Engineer: The target is a response regulator from Plastoroseomonas hellenica: MIHAQTPARRWDDRTRDGRGVHFGRTEHMTRDRPERATVLVVEDEWLIATAIAHDLQSLDCRVLGPAPSVAVARALLEDEVPQAALLDIRLGRETVFALADLLADRKVPFAFLTAFTRDDLPPRFADCPLLTKPLGGGALKAEVAALLWP

The starting nanobody, numbered sequentially along its chain, is: DVQLVESGGGLVNPGGSLRLSCAASGRTSRIFVMGWFRQAPGKEREFVVAITRSGLTVDAVSLEGRFTISRDNAKNTVYLQINSLRPEDTAVYYCASIDPFILPLLFLPEYWEYWGQGTLVTVSS

Here is the predicted structure of the unmutated complex.
């Protein structure tokens, strides 16, 4: 099971009876550089995360993640350097803003995802792209294209 | 295509340890994630652990950290170290691989593309 925050879609109570998953790390190796654009997705709601991943695959993008937490996202960034990112503002009890700062420092373009309004953003991100969930496939695809080919 | 061959299964005493191996061959440049599932008699196949090419690991909390995965990319091989074995760990252990992957789906057996034939681990009671 994914730690701390279970995915929205339930499969079976027996698979969730203490059967969470832990994320850890062993040794790193050199990253490959694929021809397709790689998009990091950070989203802890299982159904939403998988829908976003499938939409990105329909755009012929590689998906990095989706990661359910900032810690997992940071570990995945050691696997690949993404060309863009989609960041859910709230990830259970934490927010995504520390990761957004890291991506900004690395000049990786990103957009935020939210269930609510823009007033959840710190002032330093006031001009960043924001998508309101639930995401229409067209809106997501348009924003991803703008991030990848500005 | 990718072929996966498990080895290292056998009979062990409770409290013992065992190391399973899974060697991948064929179009191995397409292998980003490898992992292990197990199936006890009369039960559904369940997720144990997975590892990405760079070494990010995902393991089932219910297994209490007793299962450790490692990866040798030069040999296209993953290893499963099983410690503090219990009779309930008796199962056929299957190696699997997938690329591309969607991380939250890795615990679902039906999501994985390639499978080994399995290796039996029996823990005496």
């Amino acid at each position: 099971m994914i730690h701390a925050q279970t995915p929205a879609r339930r499969w079976d109570d027996r698979t969730r009876d203490g059967r969470g998953v832990h994320f850890g790390r062993t040794e790193h190796m050199t990253r490959d550089r694929p021809e397709r654009a790689t998009v990091l997705v950070v989203e802890d709601e299982w159904l939403i995360a998988t829908a976003i991943a499938h939409d990105l695959q329909s755009l012929d993008c590689r998906v990095l993640g989706p990661a359910p937490s900032v810690a997992v996202a940071r570990a995945l960034l050691e696997d690949e350097v993404p060309q863009a990112a989609l960041l859910d503002i709230r990830l259970g009890r934490e927010t995504v803003f520390a990761l957004a700062d890291l991506l900004a420092d690395r000049k990786v373009p990103f957009a935020f995802l939210t269930a609510f309004t823009r007033d959840d953003l710190p002032p330093r991100f006031a001009d960043c792209p924001l998508l309101t969930k639930p995401l229409g496939g067209g809106a997501l695809k348009a924003e991803v294209a703008a991030l990848l080919w500005p | 295509d990718v072929q996966l061959v498990e080895s290292g299964g056998g009979l062990v005493n409770p409290g013992g340890s065992l190391r399973l191996s899974c060697a991948a061959s064929g179009r191995t440049s397409r292998i980003f994630v490898m992992g292990w599932f197990r199936q006890a008699p009369g039960k559904e196949r369940e997720f144990v652990v997975a590892i990405t090419r760079s070494g990010l690991t995902v393991d089932a909390v219910s297994l209490e950290g007793r299962f450790t995965i490692s990866r040798d990319n030069a040999k296209n091989t993953v290893y499963l170290q099983i410690n503090s074995l219990r009779p309930e760990d008796t199962a056929v252990y299957y190696c699997a691989s997938i690329d591309p992957f969607i991380l939250p789906l890795l615990f679902l057996p039906e999501y994985w593309e390639y499978w080994g034939q399995g290796t039996l681990v029996t823990v005496s009671s």

Analyst: All structures and binding changes here are computed predictions, not measurements.

Engineer: What happens with F32Y in CDR1, plus I98A and P100F in CDR3?

Analyst: The variant ranks lower and has no reliable pose. Binder F32 and I98 make no lasting contact beforehand, and P100 only grazes target Q57, so lost contacts explain little. The swaps may disturb the loops' shape.

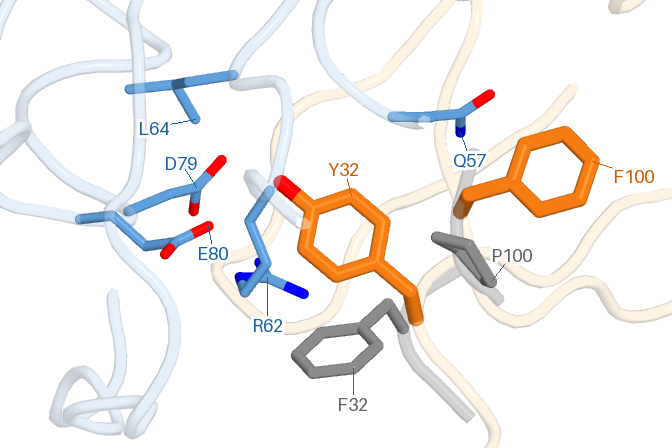
F32Y and P100F near target Q57, R62, D79 and E80, with old side chains gray, new ones orange and target residues blue. The close-ups each come from a single predicted structure, whose polar contacts are dashed; the text goes by what most predictions agree on, which may be fewer bonds.

Engineer: How about I102F, L103V and F107P in CDR3?

Analyst: They are predicted to impair binding, and the placement becomes uncertain. Binder I102 rests on target A53 and Q57, while L103 lies against target F23 and G65, forming a backbone hydrogen bond with G65. Resizing both may spoil the fit, and proline could constrain the loop.

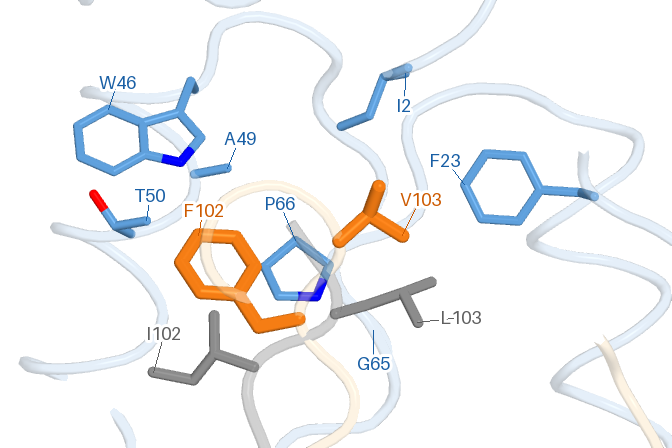
I102F and L103V beside target F23, T50 and G65.

Engineer: And L56I and V58I in CDR2, with L105F in CDR3?

Analyst: This set underperforms in silico, with no dependable pose. Originally, binder L56 meets target L76, V58 meets target V21 and F23, and L105 meets target W46 and T50. All stay hydrophobic, so shape may be the problem. The starting sequence remains the working design.

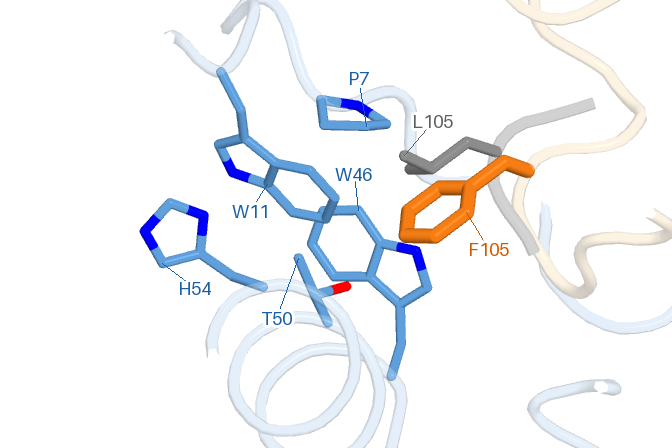
L105F near target W11, W46 and T50.

Engineer: What do D59N in CDR2 and F107T in CDR3 do?

Analyst: The predicted effect is strongly positive, and both enter the working design. N59 keeps the packing and backbone pairing with target H22 and adds a hydrogen bond to its backbone, plausibly because an amide can donate where a carboxylate cannot. Binder F107 only brushes target W46, whereas T107 sits against target R19. This round cannot divide the credit.

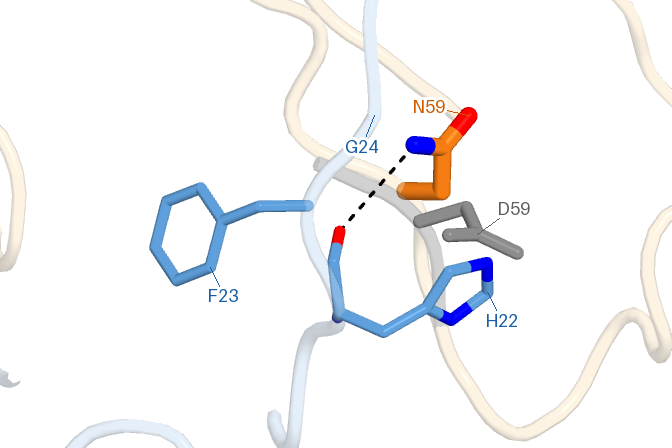
D59N alongside target H22, F23 and G24.

Engineer: What about R30N in CDR1, S54A in CDR2 and L108Q in CDR3?

Analyst: Together they are predicted to improve binding, and they carry forward. Binder S54 hydrogen-bonds to target D79 and, through its backbone, to target R25. Alanine lacks the hydroxyl, but its backbone bonds to target H28 and D79, and it nestles against E78 and D79, so smallness may suffice here. Binder position 108 trades packing on target R19 for a faint touch on W46, and position 30 has no stable contact either way.

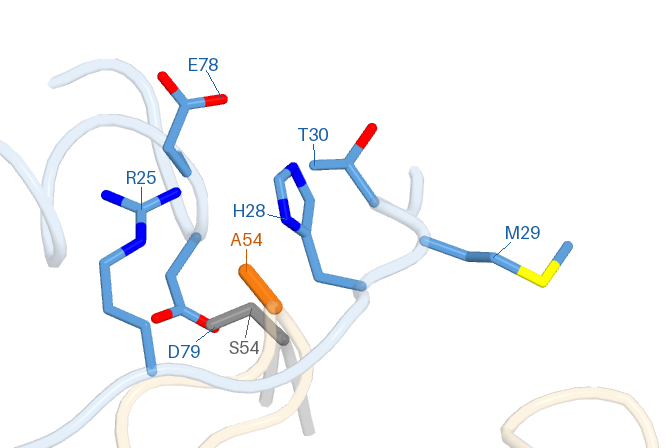
S54A among target R25, H28, E78 and D79.

Engineer: How does N59S fare with P100A?

Analyst: It ranks far lower and docks differently. Binder N59's bonds to target H22 give way to a backbone pairing between S59 and target H3. A100 loses proline's light touch on target Q57 and R62. The shorter side chain or a looser CDR3 could be responsible.

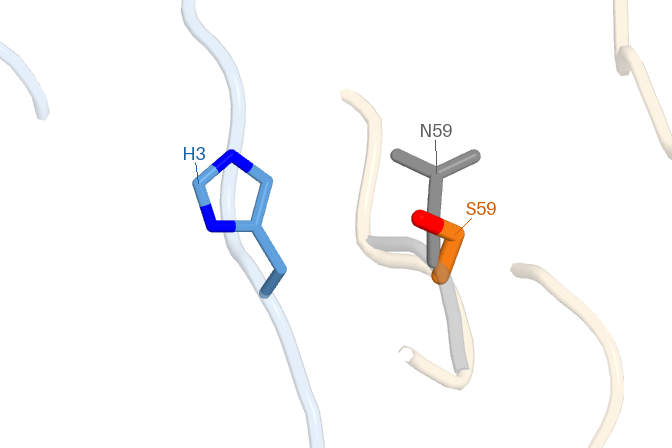
N59S next to target H3.

Engineer: Suppose the swaps are V58T, I102V and L103P?

Analyst: The predicted effect is sharply negative, with no trustworthy pose. Proline has no backbone NH, which could break binder L103's pairing with target G65, and it cannot mimic leucine's reach to target W11 and F23. Valine offers less surface to target A53 and Q57, while threonine brings a hydroxyl to hydrophobic target V21 and F23.

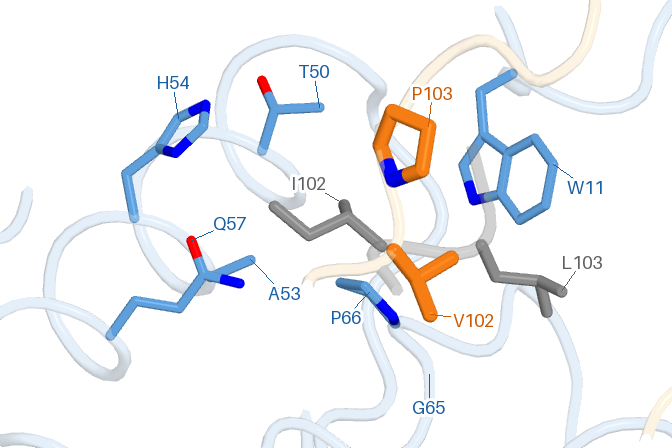
I102V and L103P near target W11, A53, Q57 and G65.

Engineer: What comes of A54I, D99S and L103I?

Analyst: They underperform badly in silico, leaving the pose unresolved. Serine cannot keep the salt bridge from binder D99, in CDR3, to target R62. Isoleucine may crowd target E78 and D79 at binder position 54, and at 103 its branching near the backbone may hinder pairing with target G65.

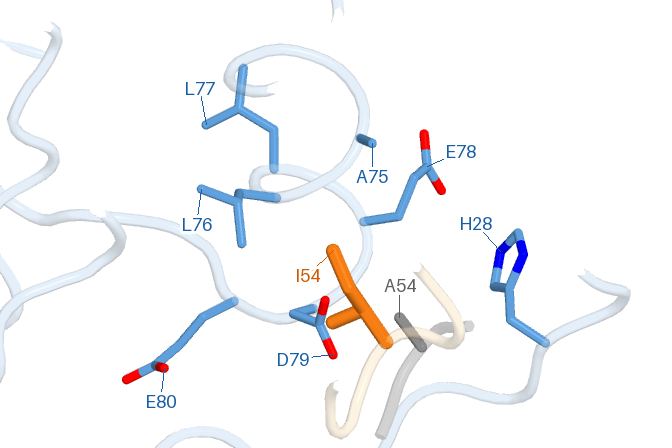
A54I beside target H28, E78 and D79.

Engineer: And the consecutive swaps P100V, F101L and I102F?

Analyst: That variant ranks much lower and finds no convincing placement. Binder P100 and F101 touch the target only lightly, F101 at target V63, G65 and L76, so they may mainly shape CDR3. A ring at binder position 102 may also fit poorly against the target helix bearing A53 and Q57.

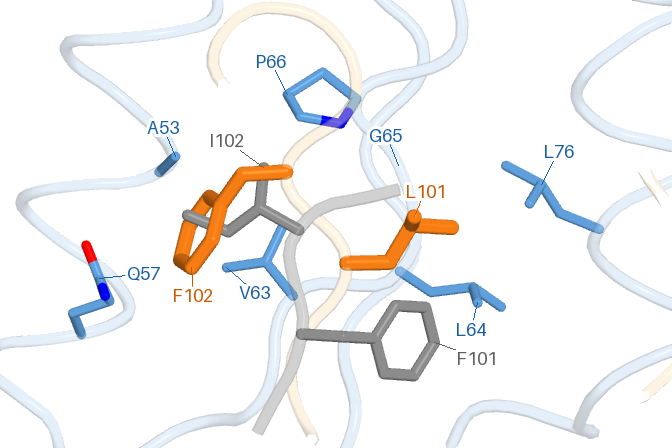
I102F and F101L near target A53, Q57, V63 and L76.

Engineer: How do L103W and L105V compare?

Analyst: They are predicted to impair binding severely, and no clear pose emerges. Tryptophan may be too bulky for leucine's place by target W11, F23 and G65, while valine may fall short of target W46 and T50.

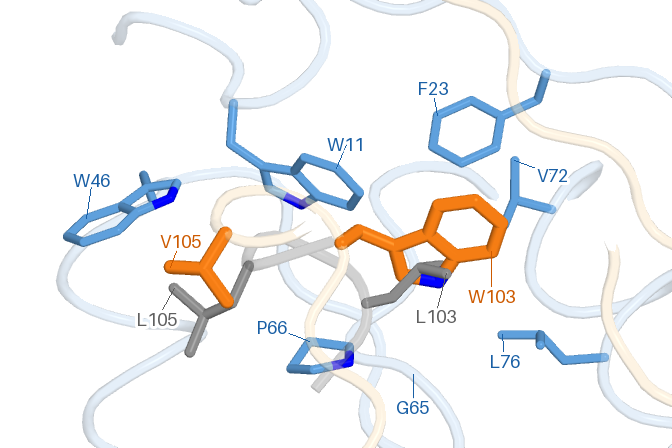
L103W and L105V among target W11, F23, W46 and G65.

Engineer: What about A54S with P104M?

Analyst: The predicted effect is large and negative, with the docking uncertain. Alanine's fit against target E78 and D79 may matter, but serine occupies that spot in earlier docked designs. Suspicion therefore leans toward losing binder P104, whose rigid ring sits against target W11, T50 and P66.

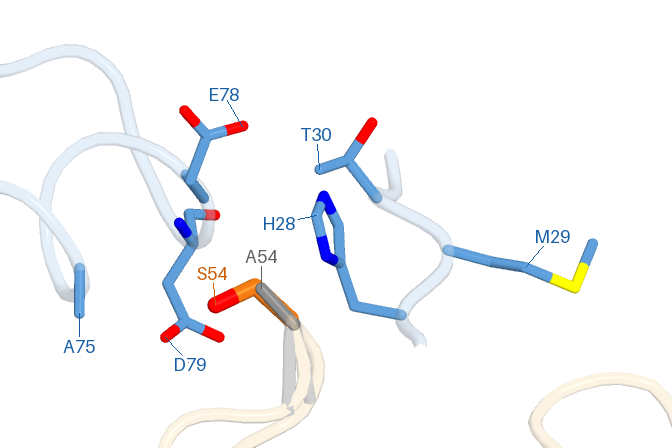
A54S near target H28, E78 and D79.

Engineer: Where do L56T and F101G land?

Analyst: They rank far lower, without a credible pose. Binder L56 covers a hydrophobic patch of target F23, A75 and L76, which the shorter, more polar threonine probably suits less. Glycine removes binder F101's light contacts and may loosen CDR3.

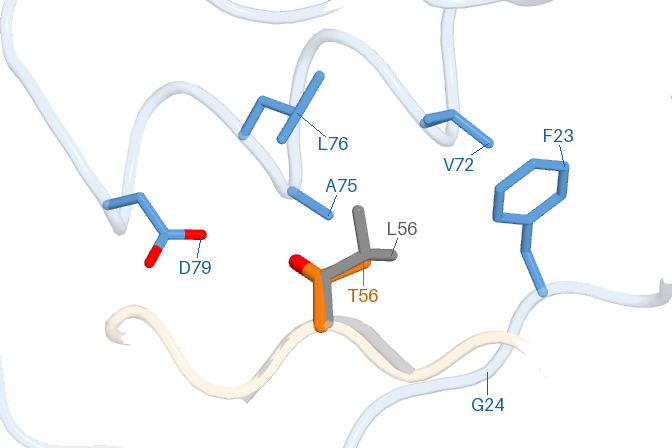
L56T facing target F23, A75 and L76.

Engineer: What if P100A comes with P104G?

Analyst: The pair heavily underperforms in silico, and its position on the target is unclear. Losing both prolines probably makes CDR3 more flexible, and glycine has no side chain to lay against target W11, T50 and P66.

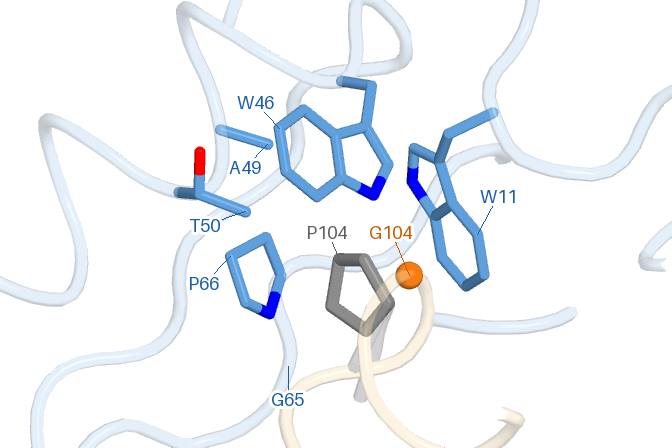
P104G near target W11, T50 and P66.

Engineer: And F32N, L56Q and D99G?

Analyst: These are predicted to impair binding greatly, with no settled pose. In the working design, binder F32 leans on target D79 and E80, L56 covers its hydrophobic patch, and D99 pairs with target R62. The swaps remove the ring, the nonpolar tip and the charge, and any of those losses could matter.

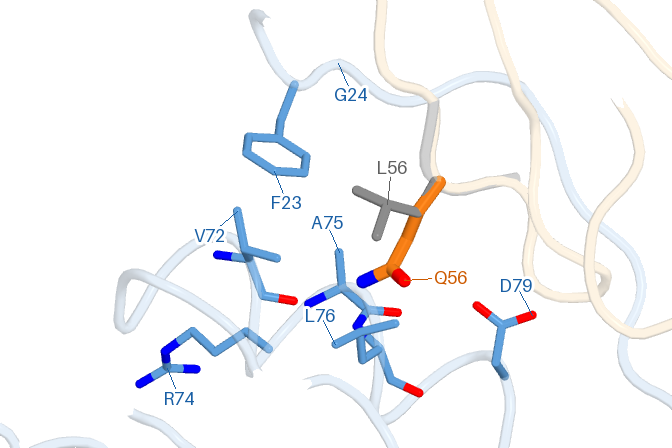
L56Q beside target F23, A75 and L76.

Engineer: What do T52L and R53K do in CDR2?

Analyst: The variant outperforms the working design in silico and replaces it. Binder T52's hydrogen bond to target D79 gives way to leucine's glancing contact with target L76 and D79. K53 keeps the backbone bond to D79 but loses arginine's packing on target R31. These contacts do not explain the gain.

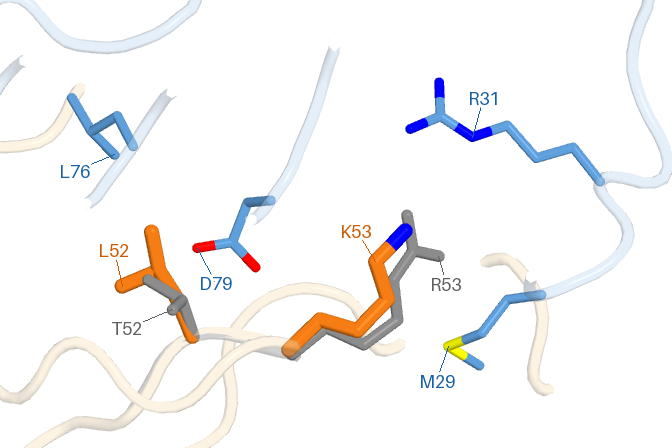
R53K and T52L near target R31, L76 and D79.

Engineer: How about P104F and T107S?

Analyst: The predicted effect is strongly negative, and the pose shifts. F104 still meets target W46 and P66 and reaches A49 and P68, but loses W11, T50 and the backbone bond to W46. Binder S107 and I102 pick up target I2 and P66, respectively. However, binder L103 leaves target W11, L105 leaves W46, and K53 loses its bond to D79. The larger ring may be displacing the loop.

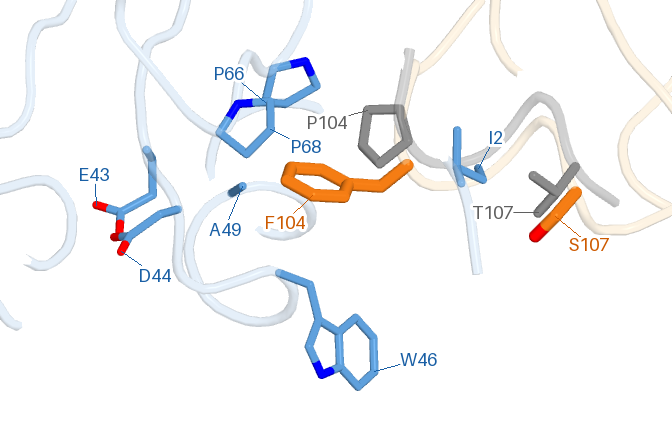
P104F and T107S near target I2, W46, A49, P66 and P68.

Engineer: What happens with the reversions L52T, K53R and N59D?

Analyst: They rank much lower, even though T52 regains its hydrogen bond to target D79, R53 keeps its backbone bond, and binder V61 gains contact with target H3. The drop exceeds the earlier gain from T52L and R53K, suggesting that N59 matters too. Neither N59 nor D59 has a lasting contact here, so the reason is unclear.

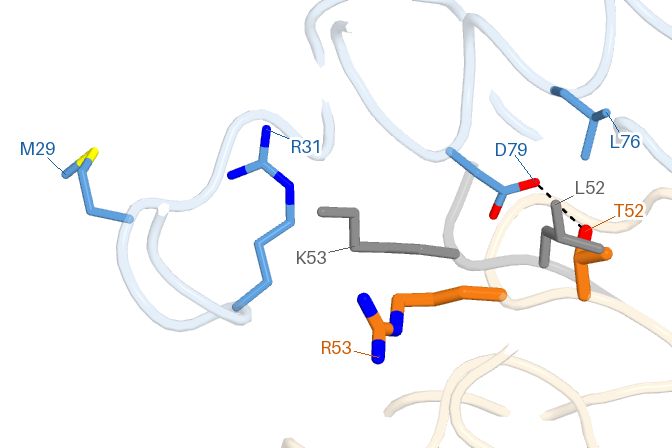
K53R and L52T near target R31, L76 and D79.

Engineer: And A54Y with P104Y?

Analyst: They are predicted to impair binding substantially, and no reliable pose remains. Tyrosine may be too large both beside target E78 and D79 and in proline's seat among target W11, W46, T50 and P66.

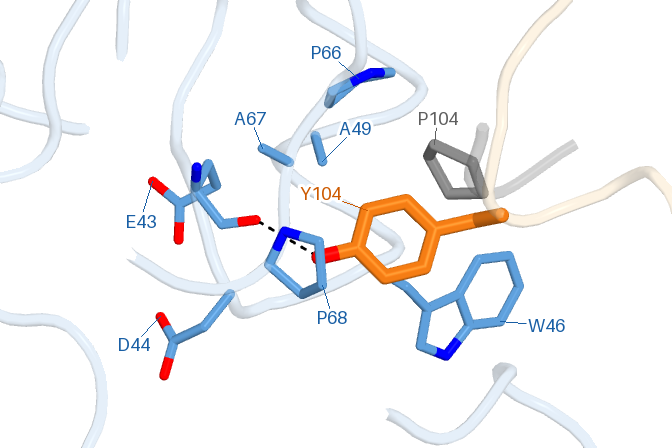
P104Y near target W46, A49 and P66.

Engineer: Which design ranks highest overall?

Analyst: The one carrying R30N, T52L, R53K, S54A, D59N, F107T and L108Q. It ranks far above the start, with a confidently predicted interface: DVQLVESGGGLVNPGGSLRLSCAASGRTSNIFVMGWFRQAPGKEREFVVAILKAGLTVNAVSLEGRFTISRDNAKNTVYLQINSLRPEDTAVYYCASIDPFILPLLTQPEYWEYWGQGTLVTVSS

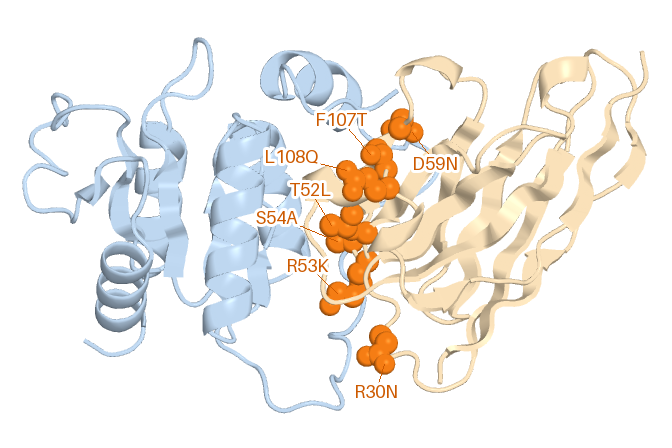
The whole final complex, with the target pale blue, the binder pale orange and side chains that differ from the start as orange spheres.

Engineer: What does this target want from a binder?

Analyst: The predictions favor a compact hydrophobic CDR3. Binder I102 lies on target A53, H54 and Q57, and L103 meets target W11 and pairs with G65's backbone. P104 sits among target W11, W46, T50 and P66, and L105 covers target W46 and T50. Nearby, acidic binder D99 pairs with target R62.

In CDR2, they favor a small residue at 54, backbone bonds from 53 and 54 to target D79, and leucine at 56 against target A75 and L76. Binder F32 adds an aromatic ring against target D79 and E80. Asparagine at 59 and the L52 and K53 pair are also preferred, for reasons the final contacts leave open.

They disfavor bulk at binder position 54, polar residues at 56, losing the charge at 99, replacing either CDR3 proline at 100 or 104, and reshaping 102 through 105. Because the swaps come in groups, each single-position preference remains an inference.